Student: The target is thioredoxin, with this sequence: MYTELTEDTLQNIVNDNEKVVVQYGATWCGNCRIMKPKFKKLAAENEEIPFLYVDAEKLPESRKLATVDNLPTFAIFKNGELVNQVQSNQAESLINLFNELH

The starting minibinder is: DRERRRILKRIALQFIERLIRIADELISRMEGEEGREYVKFLRRNLEKEQRRIEEIDDEDDEEEAEIMLEFFYDAYEALERILRALAEALRQ

The two are predicted to dock like this:
């Protein structure tokens, strides 16, 4: 299920859900805008897993759950812990990252 | 068409080059570590996007390429407003 996070509560969400997928972005980030439809498509194919878009500038505590040195950064969480992340503009990298949640 | 794509690509690259110059000026003038690291973060992202734009060529799907260039342009208008606001704050 795709959701854009509006409260700085990512820690609570990753603690309350077995699997969580995150795209960190920002409004000024062109590559984030390009990747968002690809992220939404993957979310639609996996509706029982929370897919969250997190603005890394508006939500600083949620940003701290991963290492966000460039945008977009995609991160996967399992049982409250960061499993892996990738900084990529390629849908293949997102899909490969997602497949690690099995 | 290919000529329109090349013009849009050139405009986007000129825009990003200007933003990088503004970011470099801010980095050199800022004394606060947190603020300087924020502008460095923006600059790193601009360099990554610059390379992505440079990779757009005549072989890419024309419609997809134009949509990507429009996304970049819109993002850079927002970023320019942020950088110019920071520069104005430094003058005070």
């Amino acid at each position: 299920m795709y959701t854009e996070l509006t409260e700085d509560t990512l820690q609570n969400i990753v603690n309350d859900n077995e699997k969580v997928v995150v795209q960190y972005g920002a409004t000024w980030c062109g590559n984030c805008r390009i990747m968002k439809p690809k992220f939404k498509k993957l979310a639609a194919e996996n509706e029982e897993i929370p897919f969250l878009y997190v603005d890394a500038e508006k939500l600083p505590e949620s940003r701290k759950l991963a290492t966000v040195d460039n945008l977009p950064t995609f991160a996967i969480f399992k049982n409250g812990e960061l499993v892996n992340q990738v900084q990529s503009n390629q849908a293949e990298s997102l899909i490969n990252l997602f497949n690690e949640l099995h | 068409d290919r000529e329109r794509r090349r013009i849009l690509k050139r405009i986007a690259l000129q825009f990003i080059e200007r933003l990088i110059r503004i970011a470099d000026e801010l980095i050199s003038r800022m004394e606060g570590e947190e603020g300087r690291e924020y502008v460095k973060f923006l600059r790193r992202n601009l360099e990554k996007e610059q390379r992505r734009i440079e990779e757009i060529d005549d072989e890419d799907d024309e419609e997809e390429a134009e949509i990507m260039l429009e996304f970049f342009y819109d993002a850079y208008e927002a970023l320019e407003r942020i950088l110019r606001a920071l520069a104005e704050a430094l003058r005070q």

Tutor: All structures and outcomes here are computed predictions, with no binding measurements behind them.

Student: What does leucine in place of the binder's Ala75 do?

Tutor: It scores about level with the start, which stays as the reference, our best design so far. Ala75, on helix 3, touches the target's Trp28 and Cys29, while leucine keeps only Trp28. The binder also shifts, with gains and losses elsewhere that may cancel out.

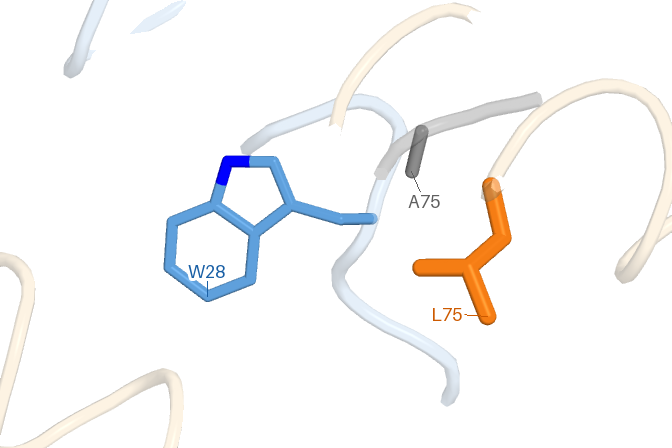
Leucine (orange) in place of Ala75 (gray), with target Trp28 (blue) and the old binder overlaid on the new pose. Dashes in these pictures mark polar contacts in a single prediction; the discussion ignores those that don't recur across predictions.

Student: And serine in place of Glu49, on helix 2?

Tutor: That is predicted to strengthen binding and becomes the reference. Glutamate hydrogen-bonds to the backbone of target Gly30 and Asn31, whereas serine only grazes Asn31. However, binder Asn45 gains a hydrogen bond to target Asn70, so perhaps serine lets the helix settle better.

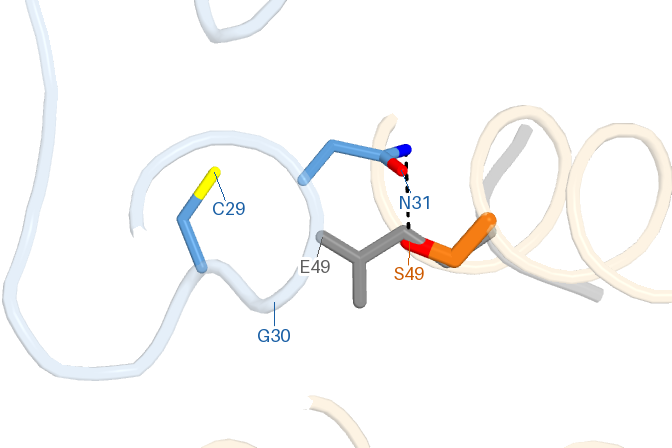
Serine in place of Glu49, with target Cys29, Gly30 and Asn31.

Student: What about arginine in place of Glu55, on the same helix?

Tutor: It scores far below the reference. Glu55 only brushes target Gln90, yet with arginine the binder has no reliable predicted placement. So slight a contact doesn't explain the drop.

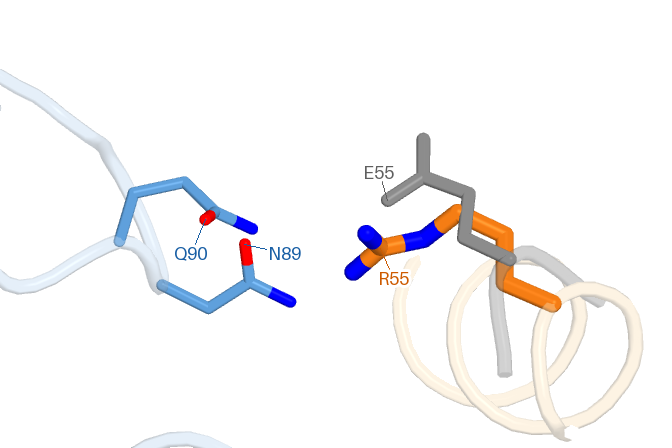
Arginine in place of Glu55, with target Asn89 and Gln90.

Student: Suppose the next step puts asparagine in place of the new Ser49.

Tutor: Predicted binding weakens sharply, so serine stays. Its light touch on target Asn31 gives way to an uncertain complex. Size alone is an unlikely cause, since the larger glutamate fits here in the starting design.

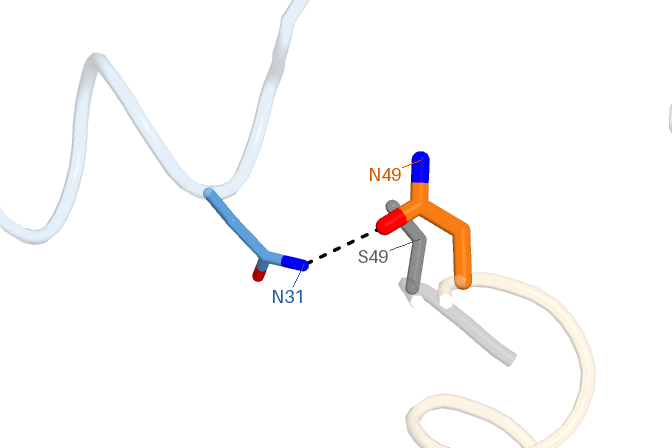
Asparagine in place of Ser49, beside target Asn31.

Student: How does tyrosine in place of Phe72 fare?

Tutor: It falls far below the reference. Phe72, on helix 3, rests against target Gly30, Asn31 and Ile34, and the tyrosine variant can't be placed with confidence. The only addition is a hydroxyl, which suggests that this patch prefers a wholly nonpolar ring.

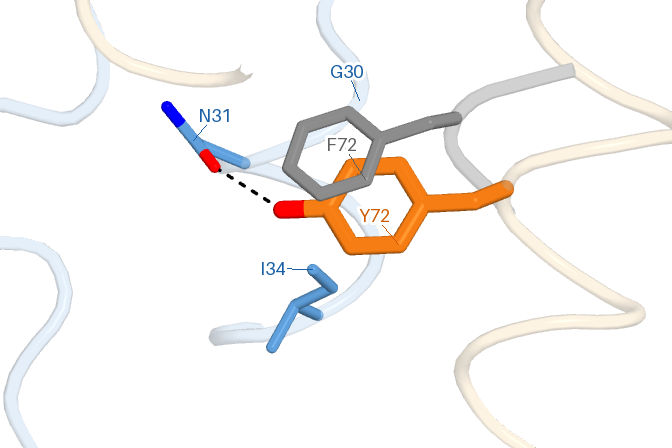
Tyrosine in place of Phe72, with target Gly30, Asn31 and Ile34.

Student: Back on helix 2, what about lysine in place of Tyr38?

Tutor: The edit is predicted to weaken binding greatly. Tyr38 lies against target Glu57 and hydrogen-bonds to it. Lysine could in principle pair with that acid, but no dependable complex emerges, so the ring's shape may matter more than an opposite charge.

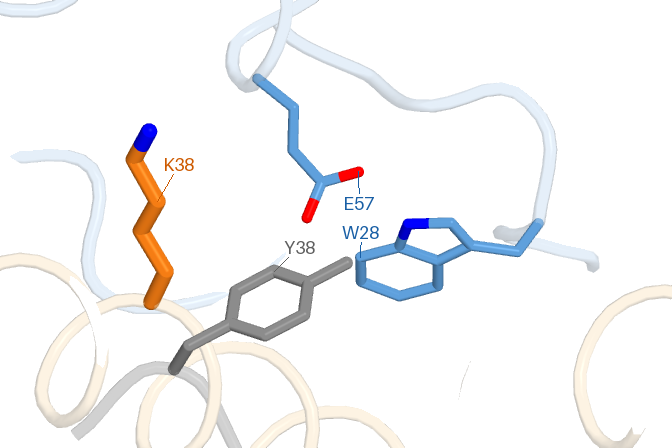
Lysine in place of Tyr38, with target Trp28 and Glu57.

Student: And arginine in place of Phe72?

Tutor: This scores far below the reference too, and the binding mode is unresolved. A flexible, charged chain is probably a poor substitute for the ring against target Gly30, Asn31 and Ile34.

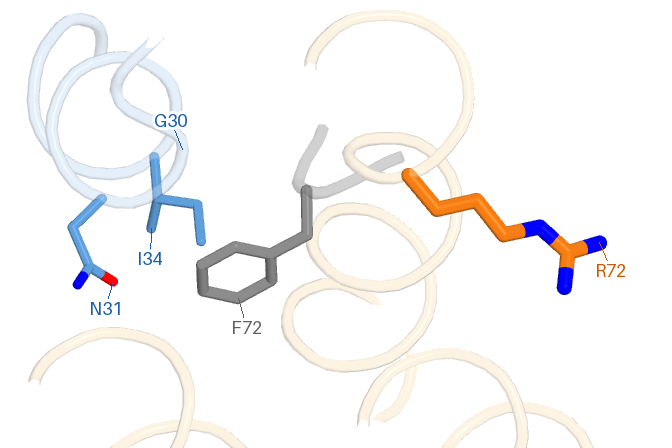
Arginine in place of Phe72, overlaid on the earlier pose, with target Gly30, Asn31 and Ile34.

Student: What happens with alanine in place of Arg52?

Tutor: Binding is expected to weaken a great deal. From helix 2, Arg52 only skims target Asn31, Asn89 and Gln90, yet trimming it leaves the binder's position in doubt. The contacts give no clear reason.

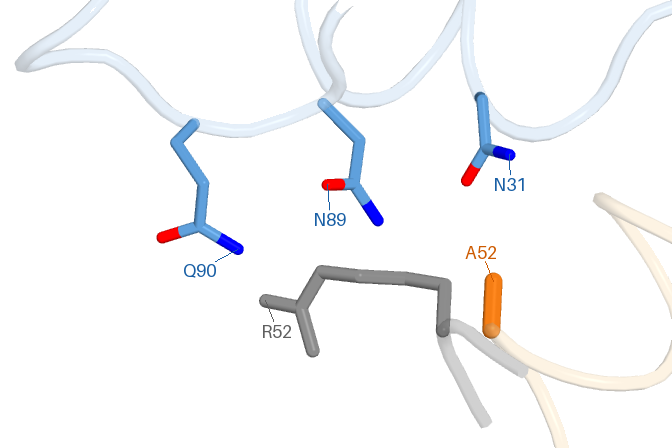
Alanine in place of Arg52, with target Asn31, Asn89 and Gln90.

Student: How about methionine in place of Leu79, on helix 3?

Tutor: That step scores far below the reference. Leu79 is one of several binder residues gathered around target Trp28, and methionine yields no trustworthy arrangement. Both are hydrophobic, so leucine's branched shape may be what counts.

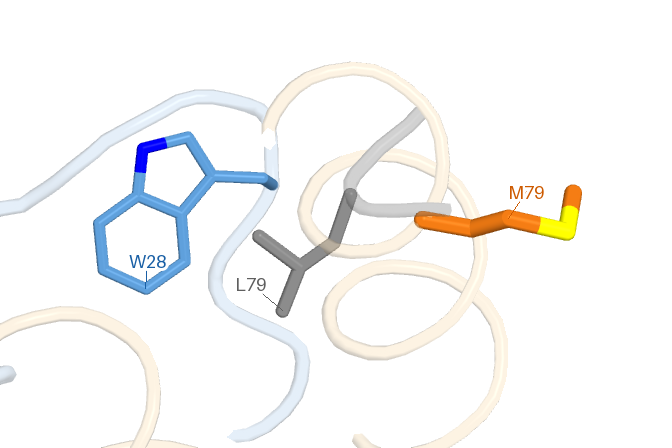
Methionine in place of Leu79, overlaid on the earlier pose, with target Trp28.

Student: Next door, what does glutamate in place of Ala78 do?

Tutor: It scores above the reference and is carried forward with Ser49. Alanine touches only target Trp28. Glutamate keeps that contact, reaches target Thr27 with a hydrogen bond, and forms a salt bridge with target Arg33. The likely benefit is that it engages polar neighbours without giving up the tryptophan.

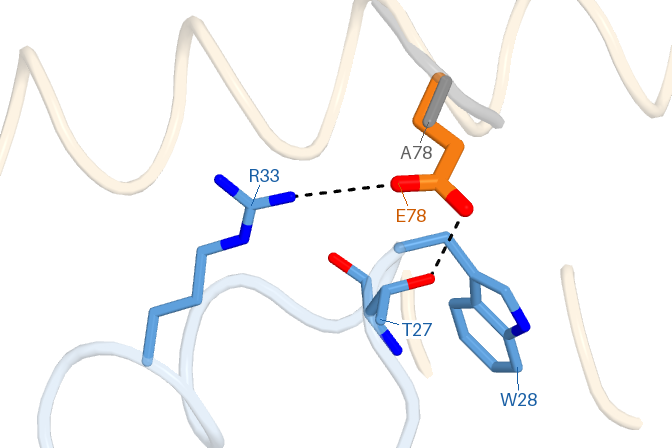
Glutamate in place of Ala78, with target Thr27, Trp28 and Arg33.

Student: What about histidine in place of Phe72?

Tutor: Predicted binding weakens, and phenylalanine stays. Histidine still meets target Gly30, Asn31 and Ile34, and adds a hydrogen bond to Asn31, while binder Lys48 gains one to the backbone of target Leu71. But binder Asn45 loses its bond to target Asn70, and binder Ala75 loses contact with target Arg33. Every replacement so far is more polar than phenylalanine, which may be their shared problem.

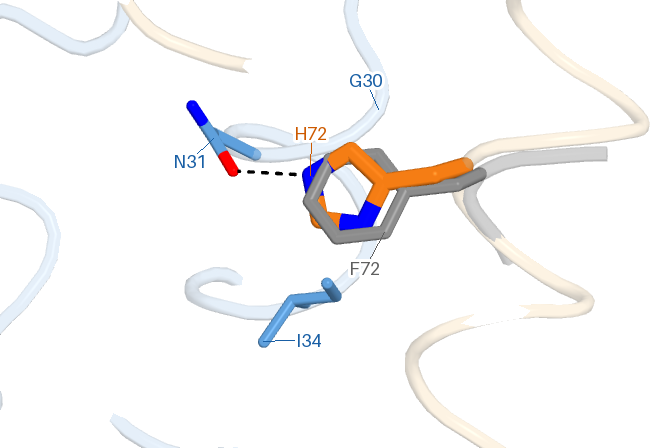
Histidine in place of Phe72, with target Gly30, Asn31 and Ile34.

Student: And arginine in place of Leu42, on helix 2?

Tutor: The variant scores far below the reference. Leucine sits against target Trp28, and with arginine no convincing complex is predicted. Burying a charge in that hydrophobic cluster is plausibly costly.

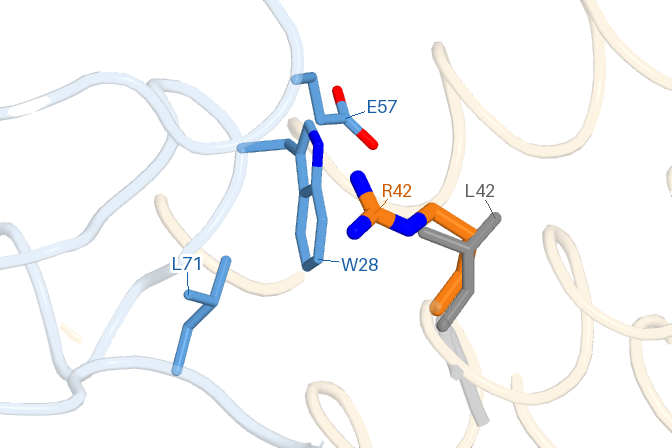
Arginine in place of Leu42, overlaid on the earlier pose, with target Trp28, Glu57 and Leu71.

Student: What comes of phenylalanine in place of Leu79?

Tutor: Much weaker binding is predicted. Leucine's contact with target Trp28 gives way to an uncertain placement. Taken with methionine, this suggests that the position needs a particular shape as well as hydrophobicity.

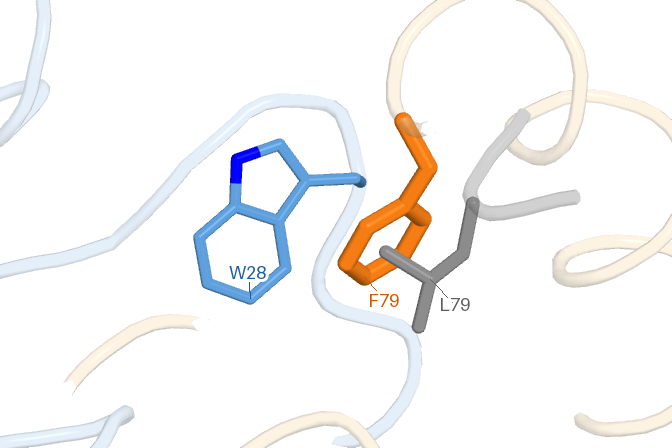
Phenylalanine in place of Leu79, beside target Trp28.

Student: How does glutamate in place of Phe71, on helix 3, turn out?

Tutor: It is predicted to strengthen binding, and joins Ser49 and Glu78 in the reference. Phenylalanine leans on target Arg33 and Ile34. Glutamate gives up Ile34 but stays against Arg33 and forms a salt bridge with it, while binder Phe41 picks up contact with target Arg63. Pairing with Arg33's positive charge seems worth more than the ring's packing.

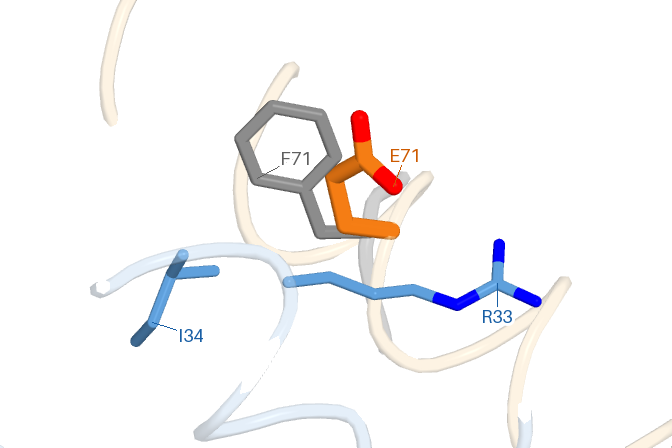
Glutamate in place of Phe71, with target Arg33 and Ile34.

Student: And histidine in place of Phe41?

Tutor: That scores far below the new reference. Phe41, on helix 2, nestles among target Trp28, Arg63, Asp69, Asn70 and Leu71. With histidine the docking is unreliable, perhaps because a smaller, more polar ring fills that space poorly.

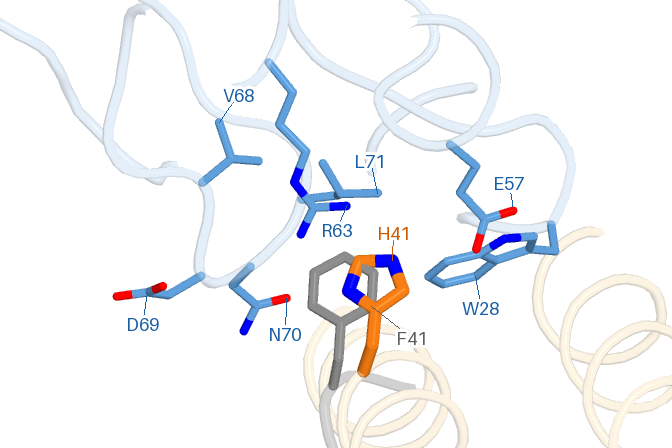
Histidine in place of Phe41, overlaid on the earlier pose, with target residues including Trp28, Arg63, Asp69, Asn70 and Leu71.

Student: What about threonine in place of Asn45, a turn along the helix?

Tutor: Modelled binding weakens greatly. Asn45 touches target Trp28 and hydrogen-bonds to target Asn70 and the backbone of Leu71. Threonine leaves no well-defined complex, possibly because its shorter, branched side chain can't reach the same partners.

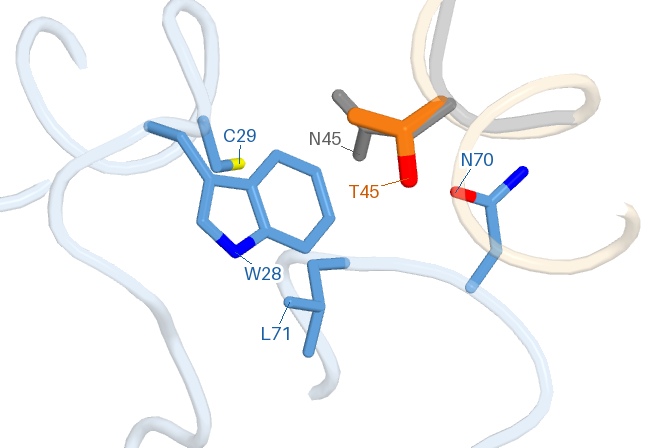
Threonine in place of Asn45, overlaid on the earlier pose, with target Trp28, Cys29, Asn70 and Leu71.

Student: Which design comes out best overall?

Tutor: The one carrying Ser49, Glu71 and Glu78, which scores far above the start and has a confidently predicted interface. Its sequence is: DRERRRILKRIALQFIERLIRIADELISRMEGEEGREYVKFLRRNLEKSQRRIEEIDDEDDEEEAEIMLEEFYDAYEELERILRALAEALRQ

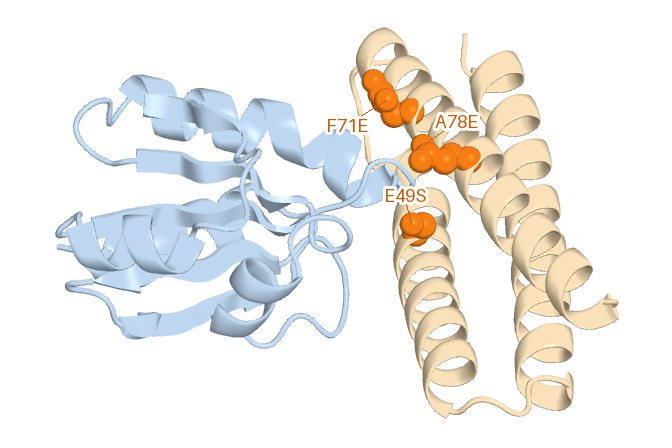
The whole final complex, with the target pale blue, the binder pale orange and the edited side chains Ser49, Glu71 and Glu78 as orange spheres.

Student: So what does this target want from a binder?

Tutor: The predictions favor two helices enclosing target Trp28 with hydrophobic side chains, namely binder Phe41, Leu42, Leu79 and Ile82, plus a nonpolar ring at binder position 72 against target Gly30, Asn31 and Ile34. Around that core they favor matched polar partners: binder Tyr38 for target Glu57, binder Asn45 for the target loop at Asn70 and Leu71, and glutamates at binder positions 71 and 78 for target Arg33. Serine does best of the residues tried at position 49.

They argue against adding charge or polarity at binder positions 41, 42 and 72, reshaping Leu79, or replacing Tyr38 and Asn45. They also suggest keeping binder Arg52 and Glu55, since even residues with little contact can be costly to change.